Q: The starting design is an antibody Fv against flavodoxin from Bacillota. How does it sit on its target?

Target: MSKSLIVYFSHNKENYFSGNIVNLEKGNVQVIAETLSTMIDADIYQIKEVDAYPFDYHECTKRASDELKNNARPQILDPLESIDEYDTIYLGYPNWWSTMPTIVMTFLESYDFTNKHIYPICSHEGSGMGRSESDLKKLCPNSILHKGLSIHGSHVDGCRQQLERGLGEK

Starting design: VH: QVQLVQSGAEVKKPGASVKVSCKASGYTFDNYAINWVRQAPGQGLEWMGDIIPNLGITQYDKKFQGRVTMTRDTSISTAYMELSRLRSDDTAVYYCARNRAEINYTHNIDVWGQGTTVTVSS VL: DIQMTQSPSFLSASVGDRVTITCRASQGIGSELAWYQQKPEKAPKRLIYAANILQSGVPSRFSGSGSGTEFTLTISSLQPEDFATYYCQQYYNLPLTFGQGTKLEIK

Computed backbone of the complex, before any changes:
């Protein structure tokens, strides 16, 4: 039986959005993941950090930079016991410093993705996918990595149409 | 005083490579991305790519992917742009320019270097 | 990629004139637009960012307006030092893109 999983990391609290730093009640990747869950038959799992990211935008972006520089693998709260039942993974993450947050790398290193399909979906505010697809290939070399879909967070309310176009092709 | 100072003019033959330097002063080098923008004679401005000095992460416009390499040496606050397999239509003034490094969005360019003229002729 | 189109490409004007330059984006960019001034054989200088915020040290005769897809740079009373080429630039998405430029010359 073919089964799909939507896995995402999302940071609410202070984010850049539409030209300003604003407090988001729901992060952009969460909106994308929840929209996708209404469109496809898939389980949904949110990656949450044990050590909370700062509320303050500038403190959060500095911590994100330090985590990349130090090749950190932040601990995931309530990790999935297994992903063996899923053939397809829809992976949602924000672009943090031109790649995925290192906590997403924690997830990717915790399981065997051999022969699993991975569809990356990345939110950003102008930077696109960055190097996240290249980093995915390095982290999951035996997976079937599909072309990623980038969604501008300032237009996240219209993401259903972008998801239909991006996923309708495959 | 915030300043970006570039290396001097270069004359190259088709097929060669050029490496332009950009030395930063007057600010915390790691806080700003260094962009490279070129301007052919009588033409407008064309963004080539950038580098985030703290992380060494680069982003290239697809037009230049495979021919351009952007690097930096944080110990001397200097960024470099190397363009390979030069053609006559690469003749241009090459600018380095900074913008504030941001986690997931772009920013406007606030300071430009003086430019480096690269002439490619047979 | 987001294309930026300026009009006019060339403008001839006299000292004291009011000058308006427009910039149109191929898609909505909010207010993430900057204006640069470039004099011959010099690097560009930023005049305006966020569509309407004047860079410190830039004379108040310069102003910017617009959002979404249409933007305007206005010089209220042209001075001799304002004869230059002007570029708009969007920073909503990579790649960063510039308008083709507006060359402003003395009549």
């Amino acid at each position: 039986m073919s089964k799909s999983l939507i896995v995402y990391f999302s940071h609410n609290k202070e984010n850049y959005f539409s030209g300003n730093i604003v407090n988001l009640e729901k992060g952009n990747v969460q909106v994308i993941a929840e929209t996708l869950s209404t469109m496809i038959d898939a389980d949904i799992y949110q990656i949450k950090e044990v050590d909370a990211y700062p509320f303050d935008y500038h403190e959060c972006t500095k911590r994100a930079s330090d985590e990349l520089k130090n090749n950190a693998r932040p601990q995931i709260l309530d990790p999935l016991e297994s992903i063996d039942e899923y053939d397809t993974i829809y992976l949602g993450y924000p672009n943090w410093w031109s790649t995925m947050p290192t906590i997403v790398m924690t997830f990717l290193e915790s399981y065997d993705f051999t022969n699993k399909h991975i569809y990356p979906i990345c939110s950003h505010e102008g930077s696109g996918m960055g190097r996240s697809e290249s980093d995915l290939k390095k982290l999951c070399p035996n997976s079937i990595l599909h072309k990623g879909l980038s969604i501008h967070g300032s237009h996240v309310d219209g993401c259903r149409q972008q998801l239909e176009r991006g996923l309708g092709e495959k | 005083q915030v300043q970006l100072v570039q290396s001097g003019a270069e004359v190259k033959k088709p097929g060669a490579s050029v490496k332009v330097s950009c030395k930063a002063s007057g600010y915390t080098f790691d806080n700003y991305a260094i962009n490279w923008v070129r301007q052919a004679p009588g033409q407008g401005l064309e963004w080539m790519g950038d580098i985030i000095p703290n992380l060494g992460i680069t982003q290239y416009d697809k037009k230049f992917q495979g021919r351009v390499t952007m690097t930096r040496d944080t110990s001397i606050s200097t960024a470099y742009m190397e363009l390979s397999r030069l053609r006559s239509d690469d003749t241009a003034v090459y600018y380095c320019a900074r913008n504030r490094a941001e986690i997931n969005y772009t920013h406007n360019i606030d300071v430009w270097g003086q430019g480096t003229t690269v002439t490619v002729s047979s | 990629d987001i294309q930026m189109t300026q009009s006019p490409s060339f403008l001839s004007a006299s000292v004291g004139d009011r000058v308006t330059i427009t910039c149109r984006a191929s898609q909505g960019i909010g207010s993430e637009l900057a204006w640069y001034q470039q004099k011959p054989e010099k690097a560009p200088k930023r005049l305006i960012y966020a569509a309407n915020i004047l860079q410190s040290g830039v004379p108040s005769r310069f102003s910017g307006s617009g959002s979404g897809t249409e933007f305007t740079l206005t010089i209220s009373s042209l001075q001799p030092e304002d004869f230059a080429t002007y570029y708009c630039q969007q920073y909503y998405n990579l790649p960063l893109t510039f308008g083709q430029g507006t060359k402003l010359e003395i009549k």

A: Numbering is sequential along each chain. Binder residues are marked heavy or light, and unmarked ones are the target's. In CDR-H3, heavy I103 nestles among Y57, T61, W96 and W97, while heavy N104 hydrogen-bonds along the E125 to S127 loop. In CDR-H2, heavy L55 meets L68, K69 and W97. Light E32 reaches Y16, and light Y92 lies against H152 and H155. All structures and effects here come from computational prediction, and none is confirmed by experiment.

Q: What does heavy I103M do?

A: It ranks about the same, so the start remains the working design. Methionine loses Y57 but keeps T61, both tryptophans and the backbone hydrogen bond to W97, apparently enough for a similarly hydrophobic side chain.

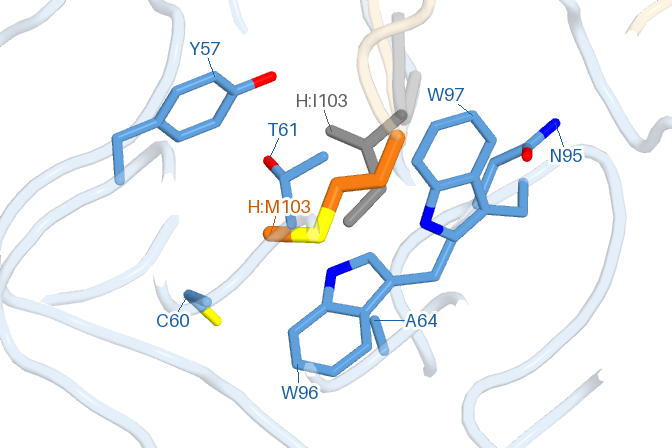
Heavy I103M near Y57, W96 and W97, with the old side chain gray, the new one orange and target residues blue. The close-ups each come from a single predicted structure, whose polar contacts are dashed; the text follows the consensus of the predictions, so the two can differ.

Q: And heavy L55D?

A: The predicted effect is negative. Aspartate gains a salt bridge to R131 but leaves L68, K69 and W97, suggesting that the charge pair cannot replace the nonpolar contact.

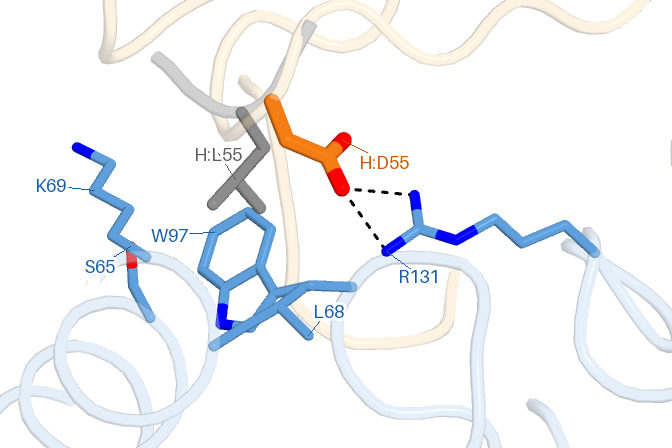
Heavy L55D with L68, K69, W97 and R131.

Q: What about heavy E102D, in CDR-H3?

A: The modelled interface improves, and this becomes the working design. Aspartate keeps the hydrogen bond to Y57 and now rests against both Y57 and Y16. The shorter side chain may fit better, though neighbouring contacts also shift.

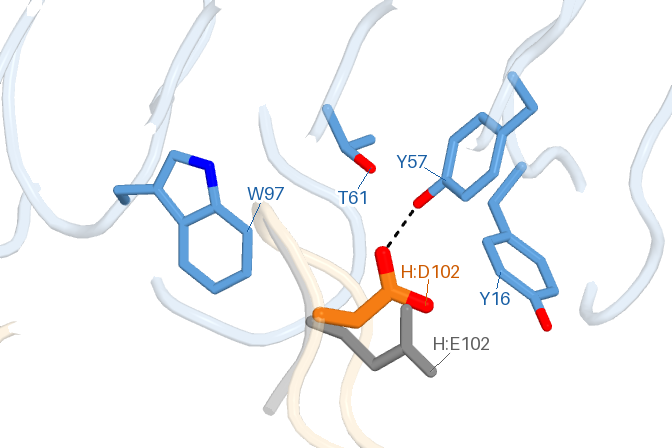
Heavy E102D beside Y16 and Y57.

Q: How does heavy H107Q fare?

A: It ranks lower. Histidine leans on Y16, whereas glutamine finds no lasting partner, and heavy D102 loses Y16 too. Covering that tyrosine seems useful.

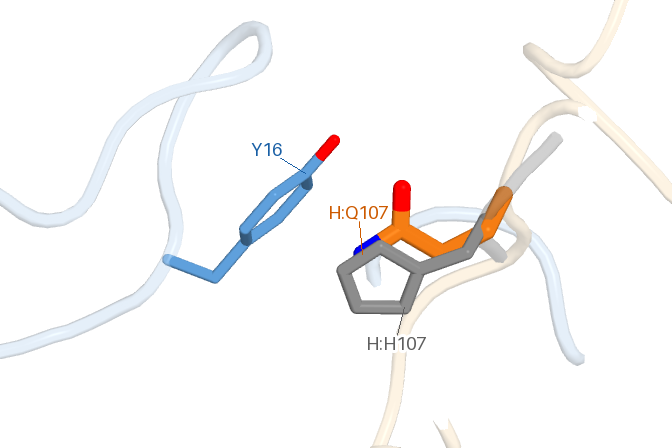
Heavy H107Q beside Y16.

Q: What if heavy N31D, N104S and T106V come together?

A: The ranking is essentially unchanged, and none is kept. Heavy S104 gives up bonds to N95 and the E125 loop for one to Y57, while heavy V106 trades G126 for Y16. These exchanges may cancel. Heavy position 31, in CDR-H1, has no stable contact either way.

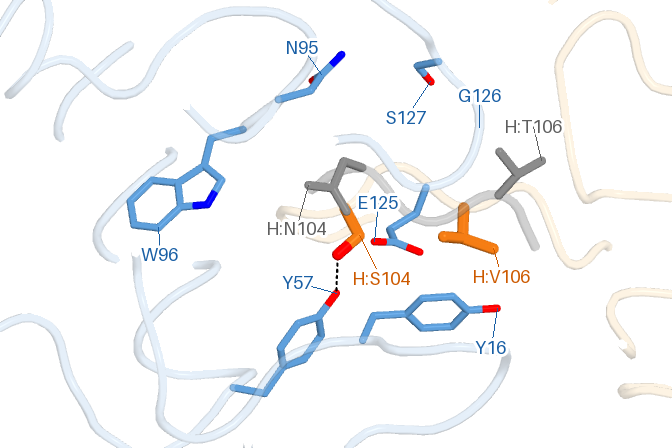
Heavy N104S and T106V with Y16, Y57, E125 and G126.

Q: And heavy D102T, Y105L and T106V?

A: This variant is predicted to bind more tightly and becomes the working design. Heavy T102 retains the Y57 hydrogen bond. Heavy L105 lies on W97 and S98, whereas the tyrosine faced Y16, G19 and E125, and heavy V106 takes up Y16. Heavy Q59 also gains a bond to S127. Aliphatic groups plausibly suit these aromatic surfaces, but no mutation can be credited alone.

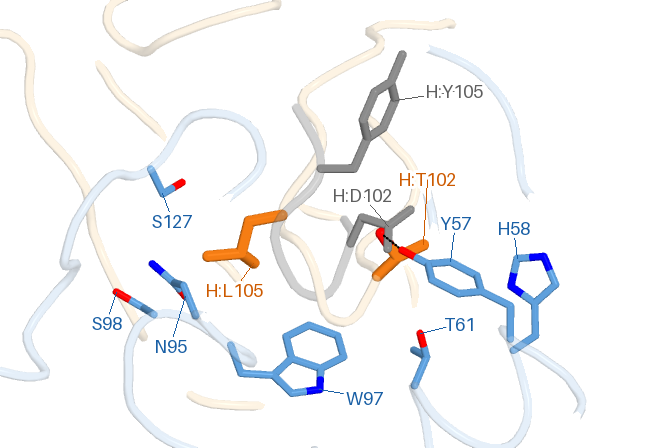
Heavy D102T and Y105L with Y57, W97 and S98.

Q: What follows from heavy T102E?

A: Predicted affinity is far lower. Glutamate still bonds to Y57 and adds Y16, but hydrogen bonds vanish between heavy Q59 and S127, heavy I103 and T61, and heavy N104 and Y57. The longer side chain probably unsettles the loop.

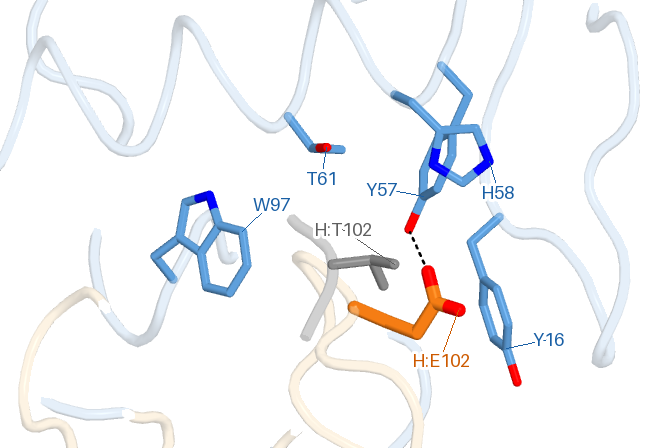
Heavy T102E with Y16, Y57 and T61.

Q: How about heavy N54D and L105W with light E32V?

A: The modelled interface deteriorates. Heavy D54 adds a salt bridge to K69, but heavy W105 leaves W97 and S98 and only grazes S127. Light V32 meets S18 in place of Y16, losing a hydrogen bond. Either loss could outweigh the gain.

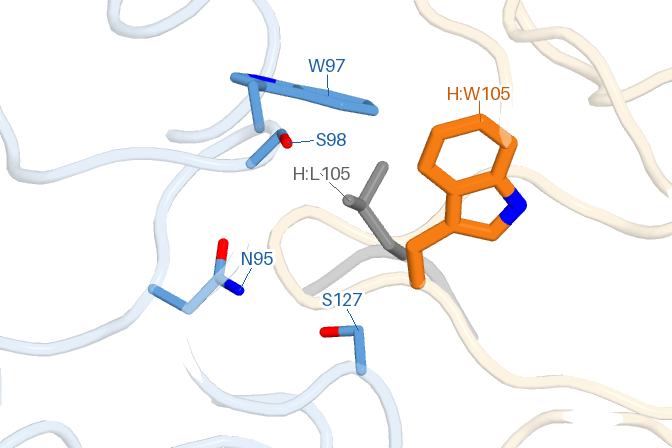
Heavy L105W with W97, S98 and S127.

Q: And heavy R100K, N104I and L105V?

A: The variant ranks far lower. Heavy K100 loses H58, and heavy V105, perhaps too short, loses W97. Heavy I104 stays against Y57 and E125, but its side chain cannot hydrogen-bond. Their separate costs are unknown.

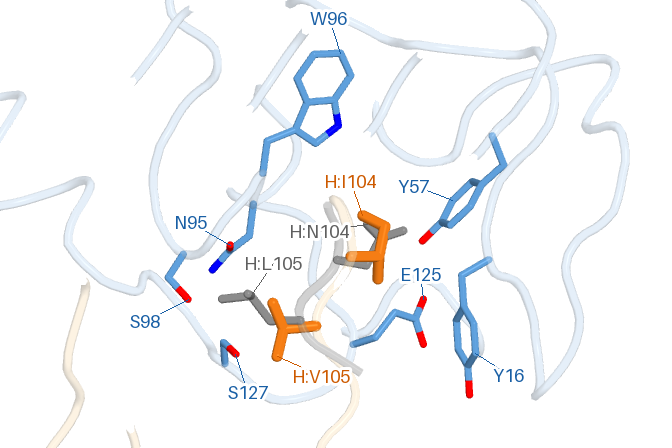
Heavy N104I and L105V with Y57, S98 and E125.

Q: What of heavy V106K with light Y91R and L94I?

A: It is predicted to bind more weakly. Heavy K106 stays on Y16, light R91 brushes G19 instead of Y16 and E125, and light I94 adds S127. Light E32 loses its hold on Y16, possibly diverted by the new positive charges.

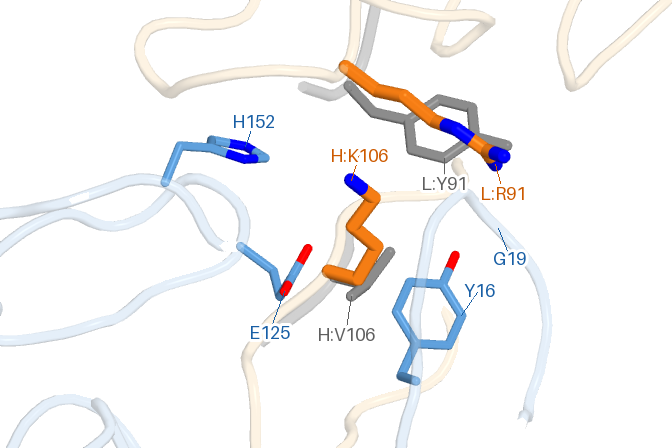
Heavy V106K and light Y91R with Y16, G19 and E125.

Q: What happens with heavy I57K, I103W and L105H?

A: The predicted effect is strongly negative. Heavy W103 keeps the isoleucine's neighbours, and heavy K57 gains a salt bridge to D135. However, heavy positions 57, 101 and 105 all lose W97, and uncovering that ring is a likely cost.

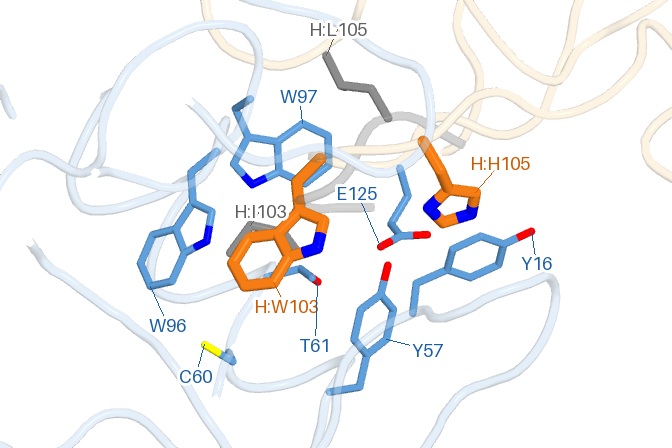
Heavy I103W and L105H with Y16, Y57, W96 and W97.

Q: And heavy I52Y, T102Q and I103K?

A: The modelled interface deteriorates sharply. Heavy Y52 holds W97 and heavy Q102 holds Y57, as before, but heavy K103 loses Y57, C60 and A64. A charge probably suits this largely nonpolar pocket poorly, though the other mutations may contribute.

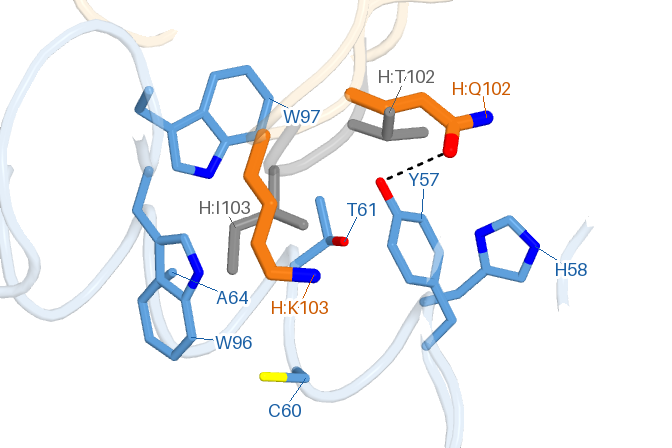
Heavy I103K and T102Q with Y57, C60, A64 and W97.

Q: How do heavy L55W and L105I fare with light Y91H?

A: Together they rank much lower. Heavy W55 lies along the helix at S65, L68 and K69, heavy I105 turns to Y16, and light H91 loses already faint contacts. Both heavy positions leave W97, as does heavy I52, again suggesting that ring matters.

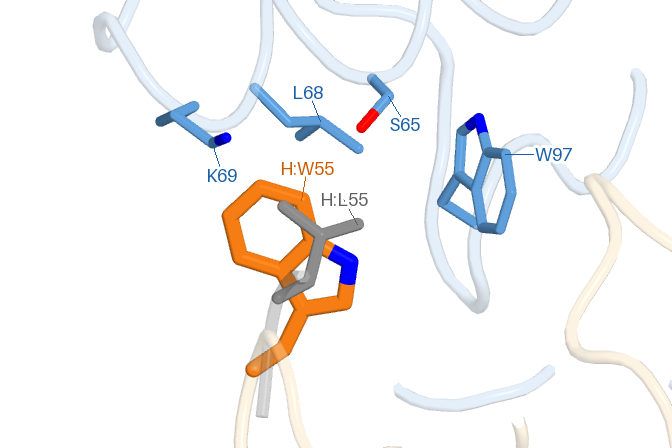
Heavy L55W with S65, L68, K69 and W97.

Q: What does heavy V106S do alone?

A: Predicted affinity is lower. Small, polar serine loses the valine's contact with Y16, which argues for a nonpolar group against that ring.

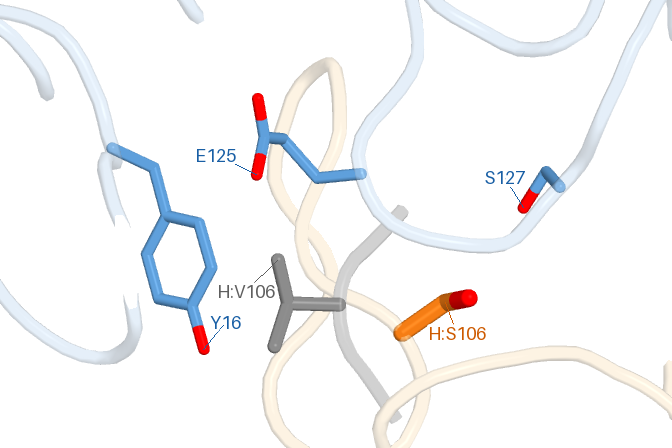
Heavy V106S with Y16, E125 and S127.

Q: And heavy I52L and H107Q with light Y92R?

A: Weaker binding is predicted. Heavy L52 keeps W97, and heavy position 107 stays marginal. Light R92 adds a hydrogen bond to S154 but no longer lies against H155, although it still bonds to it. Bonds lost elsewhere, to Y57 and S127, may also count.

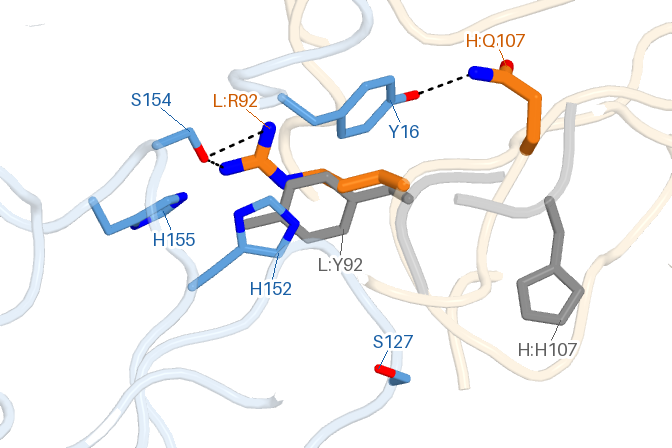
Light Y92R and heavy H107Q with Y16, H152, S154 and H155.

Q: What about heavy I103M, N104E and V106S?

A: This combination ranks lower. Heavy M103 loses A64, heavy E104 adds Y16, and heavy S106 keeps Y16 this time, while heavy T102 loses its bond to Y57. These mixed changes offer no clear explanation.

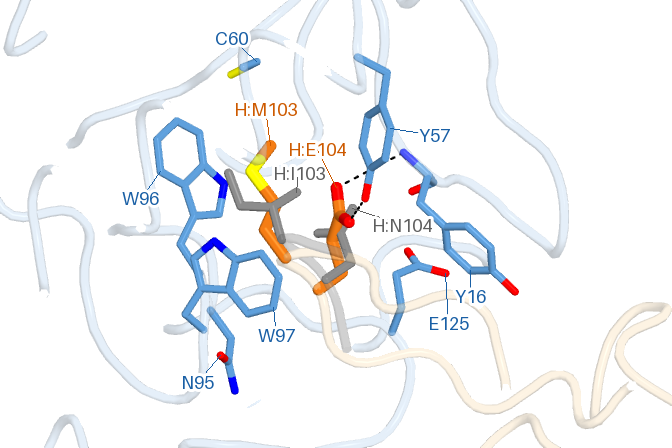
Heavy I103M and N104E with Y16, Y57, W97 and E125.

Q: And heavy N31D, N54I and N104S?

A: The predicted effect is positive, and all three are kept. Heavy I54 trades a hydrogen bond to S65 for broader contact with S65, L68, K69 and W97. Heavy S104 preserves the Y57 bond and E125 contact, while heavy D31 has no stable partner. The added hydrophobic contact is a plausible cause, but no variant isolates it.

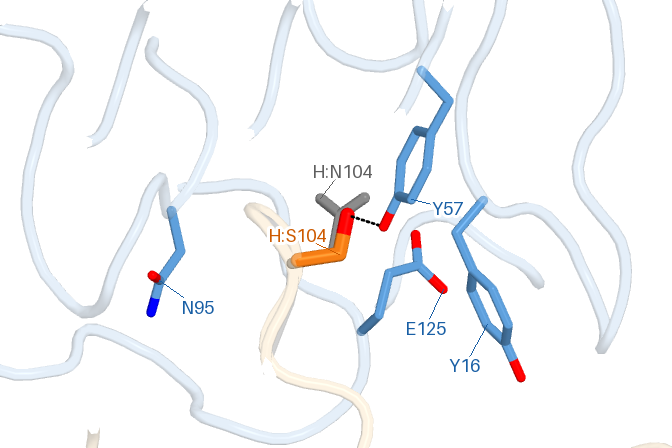
Heavy N104S with Y57 and E125.

Q: Which design is best overall?

A: That one, which ranks far higher than the start and differs from it by heavy N31D, N54I, E102T, N104S, Y105L and T106V.

Final design: VH: QVQLVQSGAEVKKPGASVKVSCKASGYTFDDYAINWVRQAPGQGLEWMGDIIPILGITQYDKKFQGRVTMTRDTSISTAYMELSRLRSDDTAVYYCARNRATISLVHNIDVWGQGTTVTVSS VL: DIQMTQSPSFLSASVGDRVTITCRASQGIGSELAWYQQKPEKAPKRLIYAANILQSGVPSRFSGSGSGTEFTLTISSLQPEDFATYYCQQYYNLPLTFGQGTKLEIK

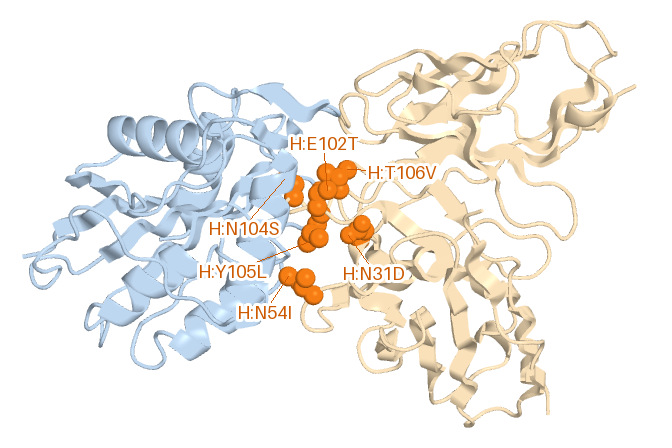
The whole final complex, with the target pale blue, the binder pale orange and side chains that differ from the start as orange spheres.

Q: What does this target want from a binder?

A: The predictions favor hydrophobic side chains around W97. Heavy I103 fills the pocket between the tryptophans and the Y57 to A64 helix surface, where methionine is also tolerated. Heavy I52, P53, I54, A101 and L105 surround W97, with heavy I54 and L55 covering L68. At Y57 they favor short hydrogen-bonding residues, such as heavy T102 and S104, and at Y16, nonpolar heavy V106 alongside a hydrogen bond from light E32. The best design also keeps aromatic light Y92 on H152 and H155, and heavy Q59 bonded to S127.

They disfavor aspartate at heavy 55, glutamate at heavy 102 and serine at heavy 106. Lysine at heavy 103 and replacements for heavy L105 also look unfavorable, though only combinations support that. Above all, they argue against giving up contact with W97, even for a new salt bridge.